# Substitutions in a minibinder against a Bacteroidota cupin protein

The target is a cupin type-1 domain-containing protein from Bacteroidota.

Target sequence: MNATFEIYNLSDDGKIPNSKYPVIVYHRVFSLEGNQAADFLENRFAENGWSNAFRWRVYDYHHYHTNTHEVLGVYAGNAILQIGGPEGEKLEAQIGDVIVLPAGTGHISLSHSSDFAVVGAYPNAAEPDLIRIDDQRPEGVRETVDAVPVPDLDPIFADHASGVVQSWNERTGR

Starting binder sequence: MSDDDDDEKEKELKILLEMIKDIFKWFEDKIKQFPEQAKEIKESDDLSDDEKEELIEKKKTSLIKRFERIFEQMVGDLEKVL

Co-folded model of the target and the binder:
Amino acid sequence: MNATFEIYNLSDDGKIPNSKYPVIVYHRVFSLEGNQAADFLENRFAENGWSNAFRWRVYDYHHYHTNTHEVLGVYAGNAILQIGGPEGEKLEAQIGDVIVLPAGTGHISLSHSSDFAVVGAYPNAAEPDLIRIDDQRPEGVRETVDAVPVPDLDPIFADHASGVVQSWNERTGR
Amino acid sequence: MSDDDDDEKEKELKILLEMIKDIFKWFEDKIKQFPEQAKEIKESDDLSDDEKEELIEKKKTSLIKRFERIFEQMVGDLEKVL
């Protein structure tokens, strides 16, 4: 299968900080499904430094993590996700998709199939916090989000010259 | 045409049950890991005793809150299926 990808730039909207780094969505990363796909995703993510994995859905309220980036790999079903807050982009997520969410990125599941499931993982086994859109926006959240380091490797591709590492390092400046 | 809804709900319940099994396994593993994580914090040279206790409490609270959030969604999913 030939993987493709999309890049989404999402601005701070006052409620949801979002990130200077883009969201990256890879499509058709793999052709496996179900538990075999979930095993593949967990192993691939962990090999590339993205661990502390779980298997579940995406929450049905707008939320973000201030302290870590997150990758989601879709191993079953489909969903309509929204990223960047209530005015943000809607994504059709399906099996074979891998979605890389920089720290601060608002996300929600607007609707999903009964079998929708993802593997989620975090650089360096980070333990994510969770802020809901209705929570008070934390003081200093912009600085907190911006301070989360660019990971050494893309969660799917180990190459420093492409994917997350290339796109995000271009945004850190020098 | 009798019970298409019931057949679909049984399929959805089976899928949800498998996901519930996976997330409980994850939570079990997290509980088993917690004592070693707490020990590593207690053995830190960089933190005061108060800072160690605060960090351990924060990690405990974070784990419990994460389970609570997943459980809330699980309840909502069950209400739709049952």

All structures and binding effects described here are computed, not measured.

## p.Glu12Leu/p.Arg66Lys

In the binder's first helix, Glu12 rests against target Ser114; in its second, Arg66 hydrogen-bonds to target Tyr122. Replacing them with leucine and lysine is predicted to impair binding, so the starting design remains the running best.

Leu12 still meets target Ser114, but Lys66 only grazes target Phe54 and Tyr59. Lysine keeps the charge yet may lack arginine's reach, although either substitution could be responsible.

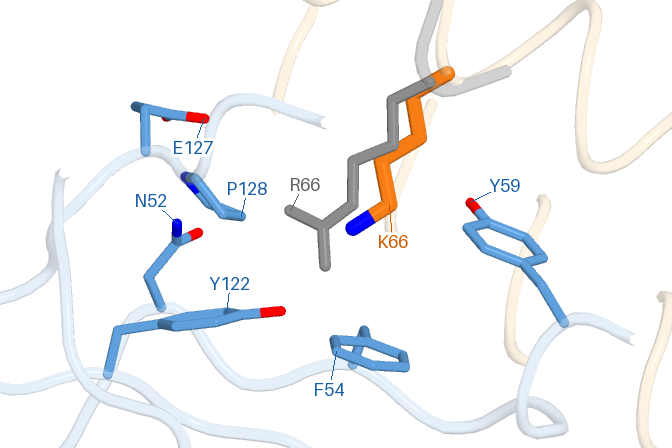
Binder p.Arg66Lys, with the old side chain gray, the new one orange, and target residues, including Phe54, Tyr59 and Tyr122, blue. Here and below, any dashes link polar atoms that lie close in one sampled model; the text counts only contacts that most of the models share.

## p.Glu12Ile/p.Arg69Ile

Isoleucine replaces both binder Glu12, beside target Ser114, and second-helix Arg69, which lies against target Tyr59 and Leu130. Predicted binding is essentially unchanged, and neither substitution is kept.

Ile12 retains its neighbor, while Ile69 touches target Tyr59 and Tyr61. Position 69 appears able to do without a positive charge.

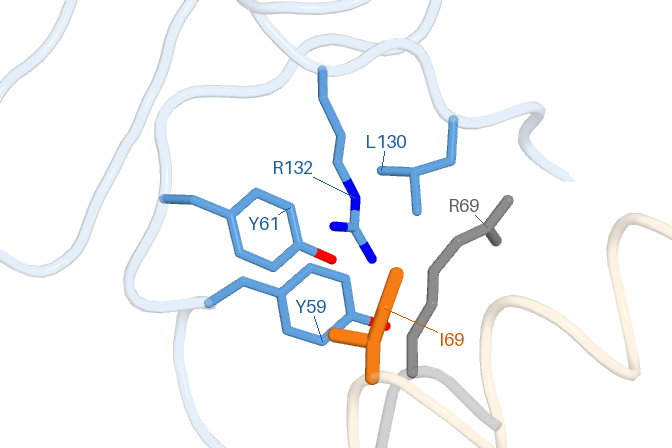
Binder p.Arg69Ile with target Tyr59, Tyr61, Leu130 and Arg132.

## p.Leu47Met/p.Arg69Met

Binder Leu47 sits in a loop with no lasting target contact, and Arg69 touches target Tyr59 and Leu130. Methionine at both positions is predicted to improve binding, making this design the running best.

Met47 stays out of contact, whereas Met69 reaches target Tyr59, Tyr61, Leu130 and Arg132. Binder Lys65 gains a salt bridge to target Asp135, and binder Arg66 loses its bond to target Tyr122. A flexible, neutral chain may suit the neighborhood of target Arg132 better than another positive charge, though the substitutions are not tested separately.

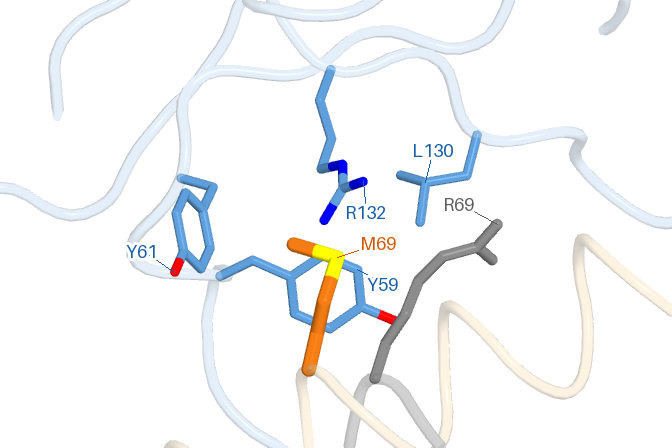
Binder p.Arg69Met among target Tyr59, Tyr61, Leu130 and Arg132.

## p.Glu18Thr/p.Ile23Glu

On the binder's first helix, Glu18 has no stable partner on the target, while Ile23 leans on target Trp56. This pair of substitutions is predicted to impair binding severely and is dropped.

No reliable bound arrangement emerges, so new contacts cannot be read. One plausible cause is the cost of stripping water from a carboxylate beside the tryptophan ring.

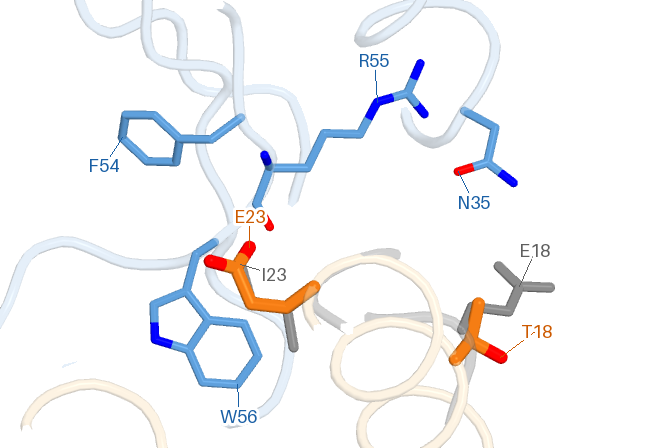
Binder p.Glu18Thr/p.Ile23Glu with target Asn35, Phe54, Arg55 and Trp56.

## p.Arg66Glu/p.Met69Tyr

In the running best, Arg66 forms a salt bridge with target Glu127, and Met69 contacts target Tyr59, Tyr61, Leu130 and Arg132. Reversing the charge and introducing tyrosine is predicted to impair binding greatly; the design is set aside.

Glu66 hydrogen-bonds to target Tyr59, and Tyr69 to target Asp60. These bonds probably cannot repay the lost salt bridges to target Glu127 and Asp135 or the lost packing against target Leu130 and Arg132.

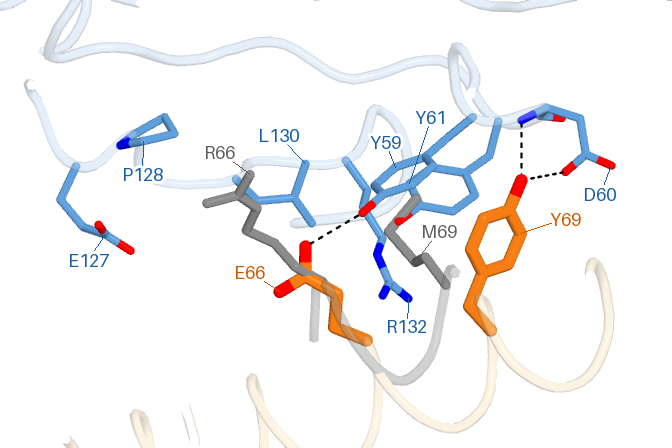
Binder p.Arg66Glu/p.Met69Tyr with target Tyr59, Asp60, Tyr61 and Glu127.

## p.Met69Phe

Phenylalanine alone now replaces binder Met69 in the patch formed by target Tyr59, Tyr61, Leu130 and Arg132. The prediction is strongly impaired binding, so methionine stays.

Phe69 loses target Tyr59 while keeping the rest, and binder Arg66 no longer pairs with target Glu127. Hydrophobicity seems insufficient here: a rigid ring may be unable to follow the surface as methionine does.

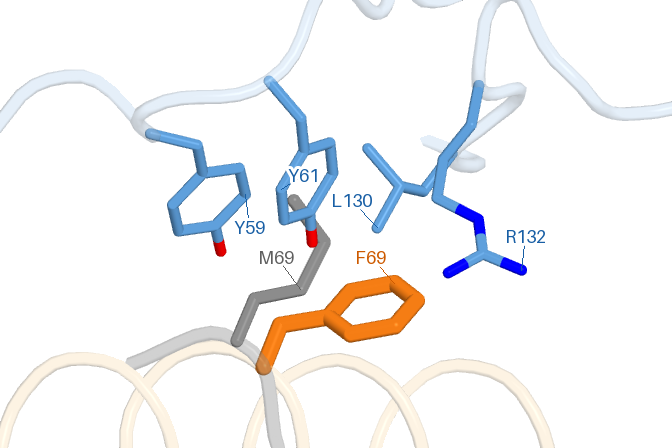
Binder p.Met69Phe beside target Tyr59, Tyr61, Leu130 and Arg132.

## p.Met19Phe

Binder Met19, on the first helix, nestles against target Trp56, Arg57 and Ala117. Phenylalanine here is predicted to impair binding and is not retained.

The ring has the same neighbors, but binder Gln73 loses its hydrogen bonds to target Trp56 and the Val58 backbone. Extra bulk on one helix may disturb how the other sits.

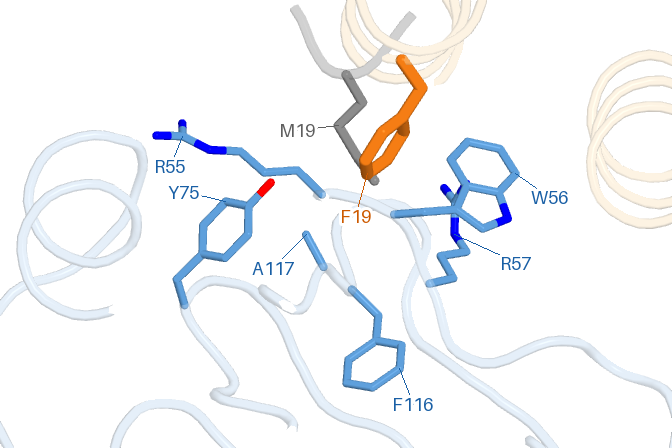
Binder p.Met19Phe with target Trp56, Arg57 and Ala117.

## p.Met19Arg/p.Lys30Phe

This design alters binder Met19, next to target Trp56, Arg57 and Ala117, along with first-helix Lys30, which hydrogen-bonds to target Asn52 and pairs with target Glu127. It is predicted to impair binding sharply, and the running best stands.

Arg19 bonds to the backbone of target Asp115 but leaves target Arg57, perhaps through charge repulsion. Phe30 makes no persistent contact, so the loss of lysine's polar interactions may also contribute.

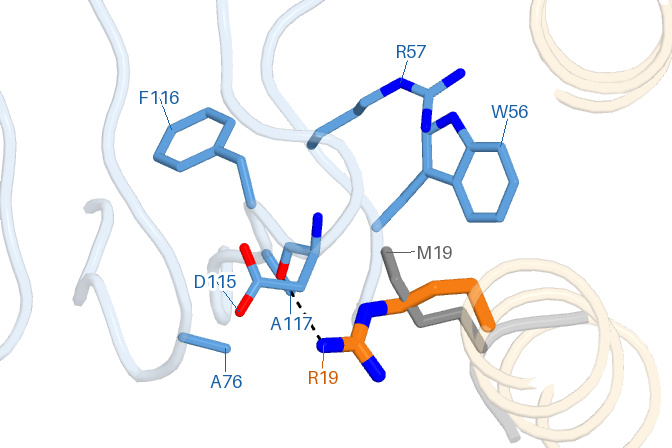
Binder p.Met19Arg with target Trp56, Arg57, Asp115 and Ala117.

## p.Ile20Gln/p.Gln73Ser

Binder Ile20, in the first helix, only brushes target Trp56. Gln73, in the second, touches target Arg57 and hydrogen-bonds to target Trp56 and the Val58 backbone. Together the substitutions are predicted to impair binding, and both are discarded.

Both new residues contact target Trp56, with Ser73 preserving that hydrogen bond. Serine may be too short to reach target Arg57 and Val58, and binder Ile70 also loses its hold on the tryptophan.

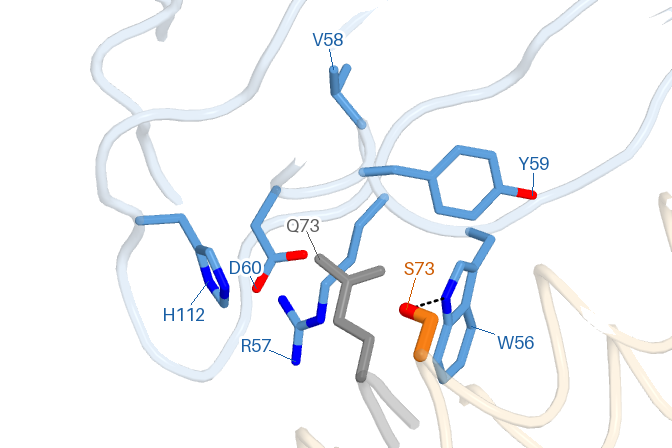
Binder p.Gln73Ser with target Trp56, Arg57, Val58 and Tyr59.

## p.Glu18Tyr/p.Gln73Asp

Tyrosine replaces the binder's noncontacting Glu18, and aspartate replaces Gln73, which engages target Trp56, Arg57 and Val58. Binding is predicted to be heavily impaired, leaving the running best unchanged.

Tyr18 finds no partner. Asp73 still bonds to target Trp56 but brings a negative charge close to target Asp60. Repulsion is a likely contributor, alongside lost salt bridges from binder Lys65 and Arg66.

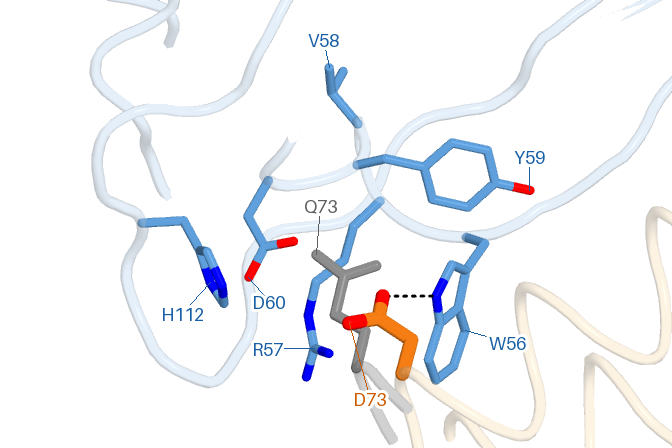
Binder p.Gln73Asp near target Trp56, Arg57, Val58 and Asp60.

## p.Asp7Glu/p.Ile23Val

Binder Asp7, early in the first helix and without regular target contact, grows by one carbon, while Ile23, against target Trp56, shrinks by one. The combination is predicted to improve binding and becomes the running best.

Glu7 remains unengaged and Val23 still touches the tryptophan, so the contacts do not explain the gain.

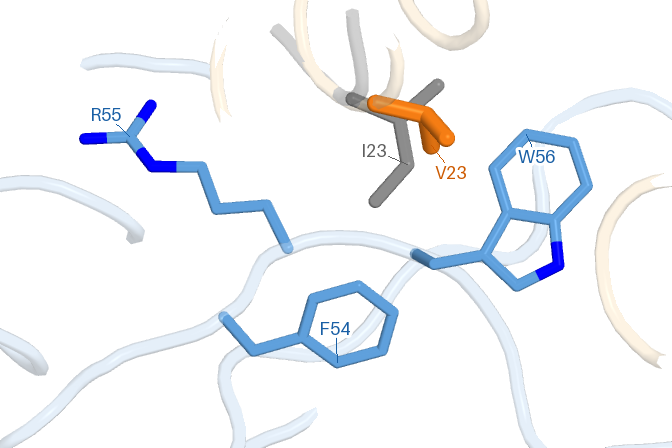
Binder p.Ile23Val with target Phe54, Arg55 and Trp56.

## p.Lys65Pro/p.Arg66Tyr

On the binder's second helix, Lys65 and Arg66 form salt bridges with target Asp135 and Glu127, respectively; the arginine also touches target Pro128 and Leu130. Substituting both is predicted to impair binding substantially, and neither change carries forward.

Pro65 meets target Leu130, while Tyr66 contacts target Tyr59 and bonds to the Pro128 backbone. Both bridges disappear, and proline, lacking a backbone amide hydrogen, may also destabilize the helix.

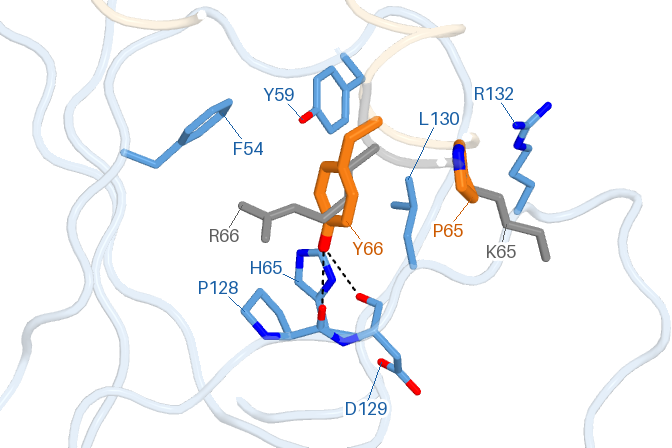
Binder p.Lys65Pro/p.Arg66Tyr with target Tyr59, Pro128 and Leu130.

## p.Lys25Ala

Binder Lys25 lies in the first helix without consistently touching the target. Trimming it to alanine is predicted to impair binding, so lysine remains.

Ala25 is likewise out of contact. The interface offers no explanation, though a change in the binder's charge balance is conceivable.

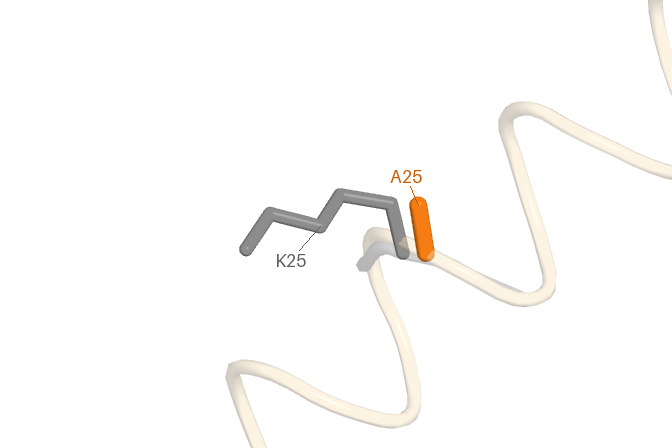
Binder p.Lys25Ala, with no target residue near enough to draw.

## p.Ile15Asn/p.Lys30Asn

Binder Ile15 rests on target Asp115, and Lys30, farther along the first helix, engages target Asn52 and Glu127. Asparagine at both sites is predicted to impair binding drastically and is not adopted.

The binder cannot be placed with confidence. Losing a nonpolar contact and a salt bridge together may loosen this helix's grip.

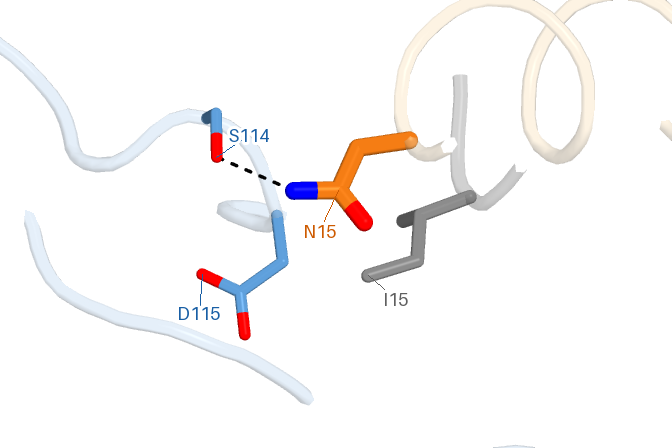
Binder p.Ile15Asn with target Ser114 and Asp115.

## p.Gln73Met

Binder Gln73 currently hydrogen-bonds to target Trp56 and the Val58 backbone, and lies against target Tyr59 and Asp60. Methionine is predicted to improve binding greatly, and this design takes over as the running best.

Met73 gives up those bonds and settles against target Trp56, Arg57 and Tyr59. The binder shifts: its Asp22 gains a hydrogen bond to target Asn35, while its Lys30 loses one to target Asn52. This lone substitution earns the credit, probably because a long nonpolar chain covers the aromatic surface better than glutamine, serine or aspartate.

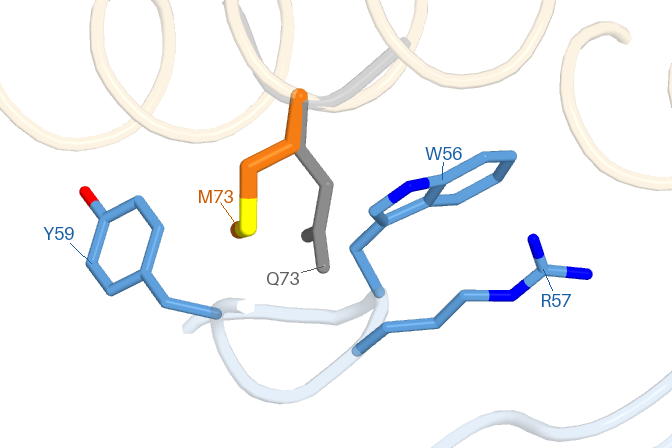
Binder p.Gln73Met with target Trp56, Arg57 and Tyr59, the old binder overlaid on the new pose.

## p.Ser62Asp/p.Met74Ala

In the binder's second helix, Ser62 skims target Asn52 and Glu127, and Met74 presses on target Trp56. These substitutions are predicted to impair binding severely and are left behind.

The binder moves, with Asp62 meeting target Asp129 and Ala74 still touching the tryptophan, which binder Leu16 no longer reaches. Adjacent acids and thinner coverage of the ring could each be costly.

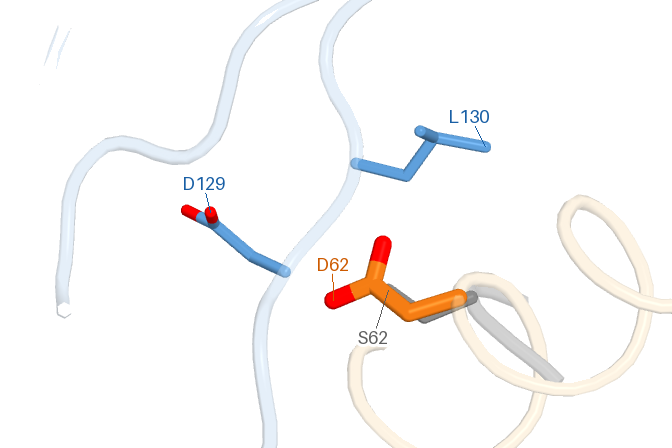
Binder p.Ser62Asp with target Asp129 and Leu130, the old binder overlaid on the new pose.

## p.Met19Leu/p.Ile20His

Binder Met19 now contacts target Trp56, Arg57 and Asp115, and binder Ile20 also sits against the tryptophan. With leucine and histidine in their places, predicted binding is greatly impaired, so the running best holds.

Both still touch target Trp56, but Leu19 misses target Asp115, and the binder shifts, breaking its Asp22 bond to target Asn35. A branched leucine or polar histidine may fit this cluster poorly.

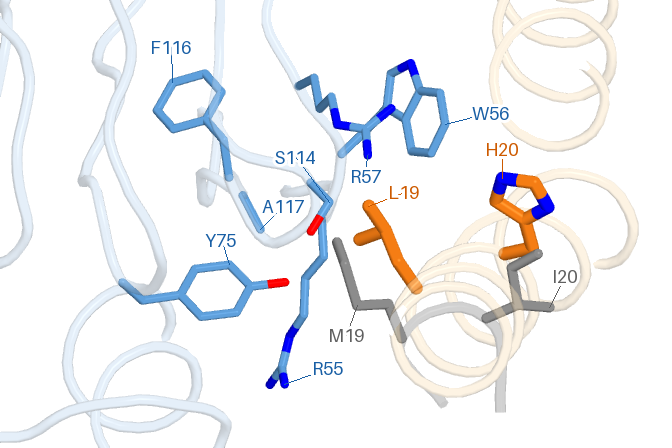
Binder p.Met19Leu/p.Ile20His with target Arg55, Trp56 and Arg57.

## What the predictions favor

The overall best design carries p.Asp7Glu/p.Ile23Val/p.Leu47Met/p.Arg69Met/p.Gln73Met. Its interface is confidently modelled, and its predicted binding is greatly improved over the start.

Final binder sequence: MSDDDDEEKEKELKILLEMIKDVFKWFEDKIKQFPEQAKEIKESDDMSDDEKEELIEKKKTSLIKRFEMIFEMMVGDLEKVL

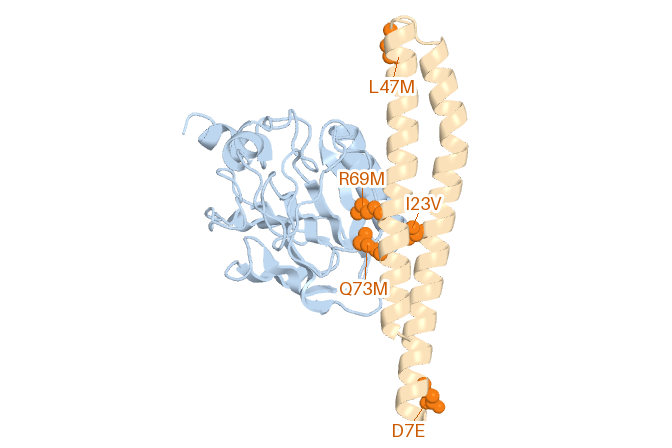
The whole final complex, with the target pale blue, the binder pale orange, and side chains differing from the start as orange spheres.

The predictions favor nonpolar side chains around target Trp56, supplied by binder Leu16, Met19, Ile20, Val23, Ile70, Met73 and Met74. Binder Trp26, Ile70 and, in the final pose, Met69 cover target Phe54. Single substitutions support flexible methionine over glutamine at binder position 73, and over phenylalanine at 19 and 69.

Around this core, complementary charges are favored: binder Lys30, Arg66, Asp77 and Lys80 pair with target Glu42, Glu127, Arg57 and Asp60, respectively. Binder Ile15 lies against target Ser114 and Asp115, and binder Asp22 hydrogen-bonds to target Asn35.

The predictions disfavor rings at binder positions 19 and 69, and alanine in place of the noncontacting Lys25. With less certainty, because these substitutions come in pairs, they also argue against acids at binder positions 23, 62, 66 and 73, proline at 65, shortening Met74, and giving up Lys30 or Arg66.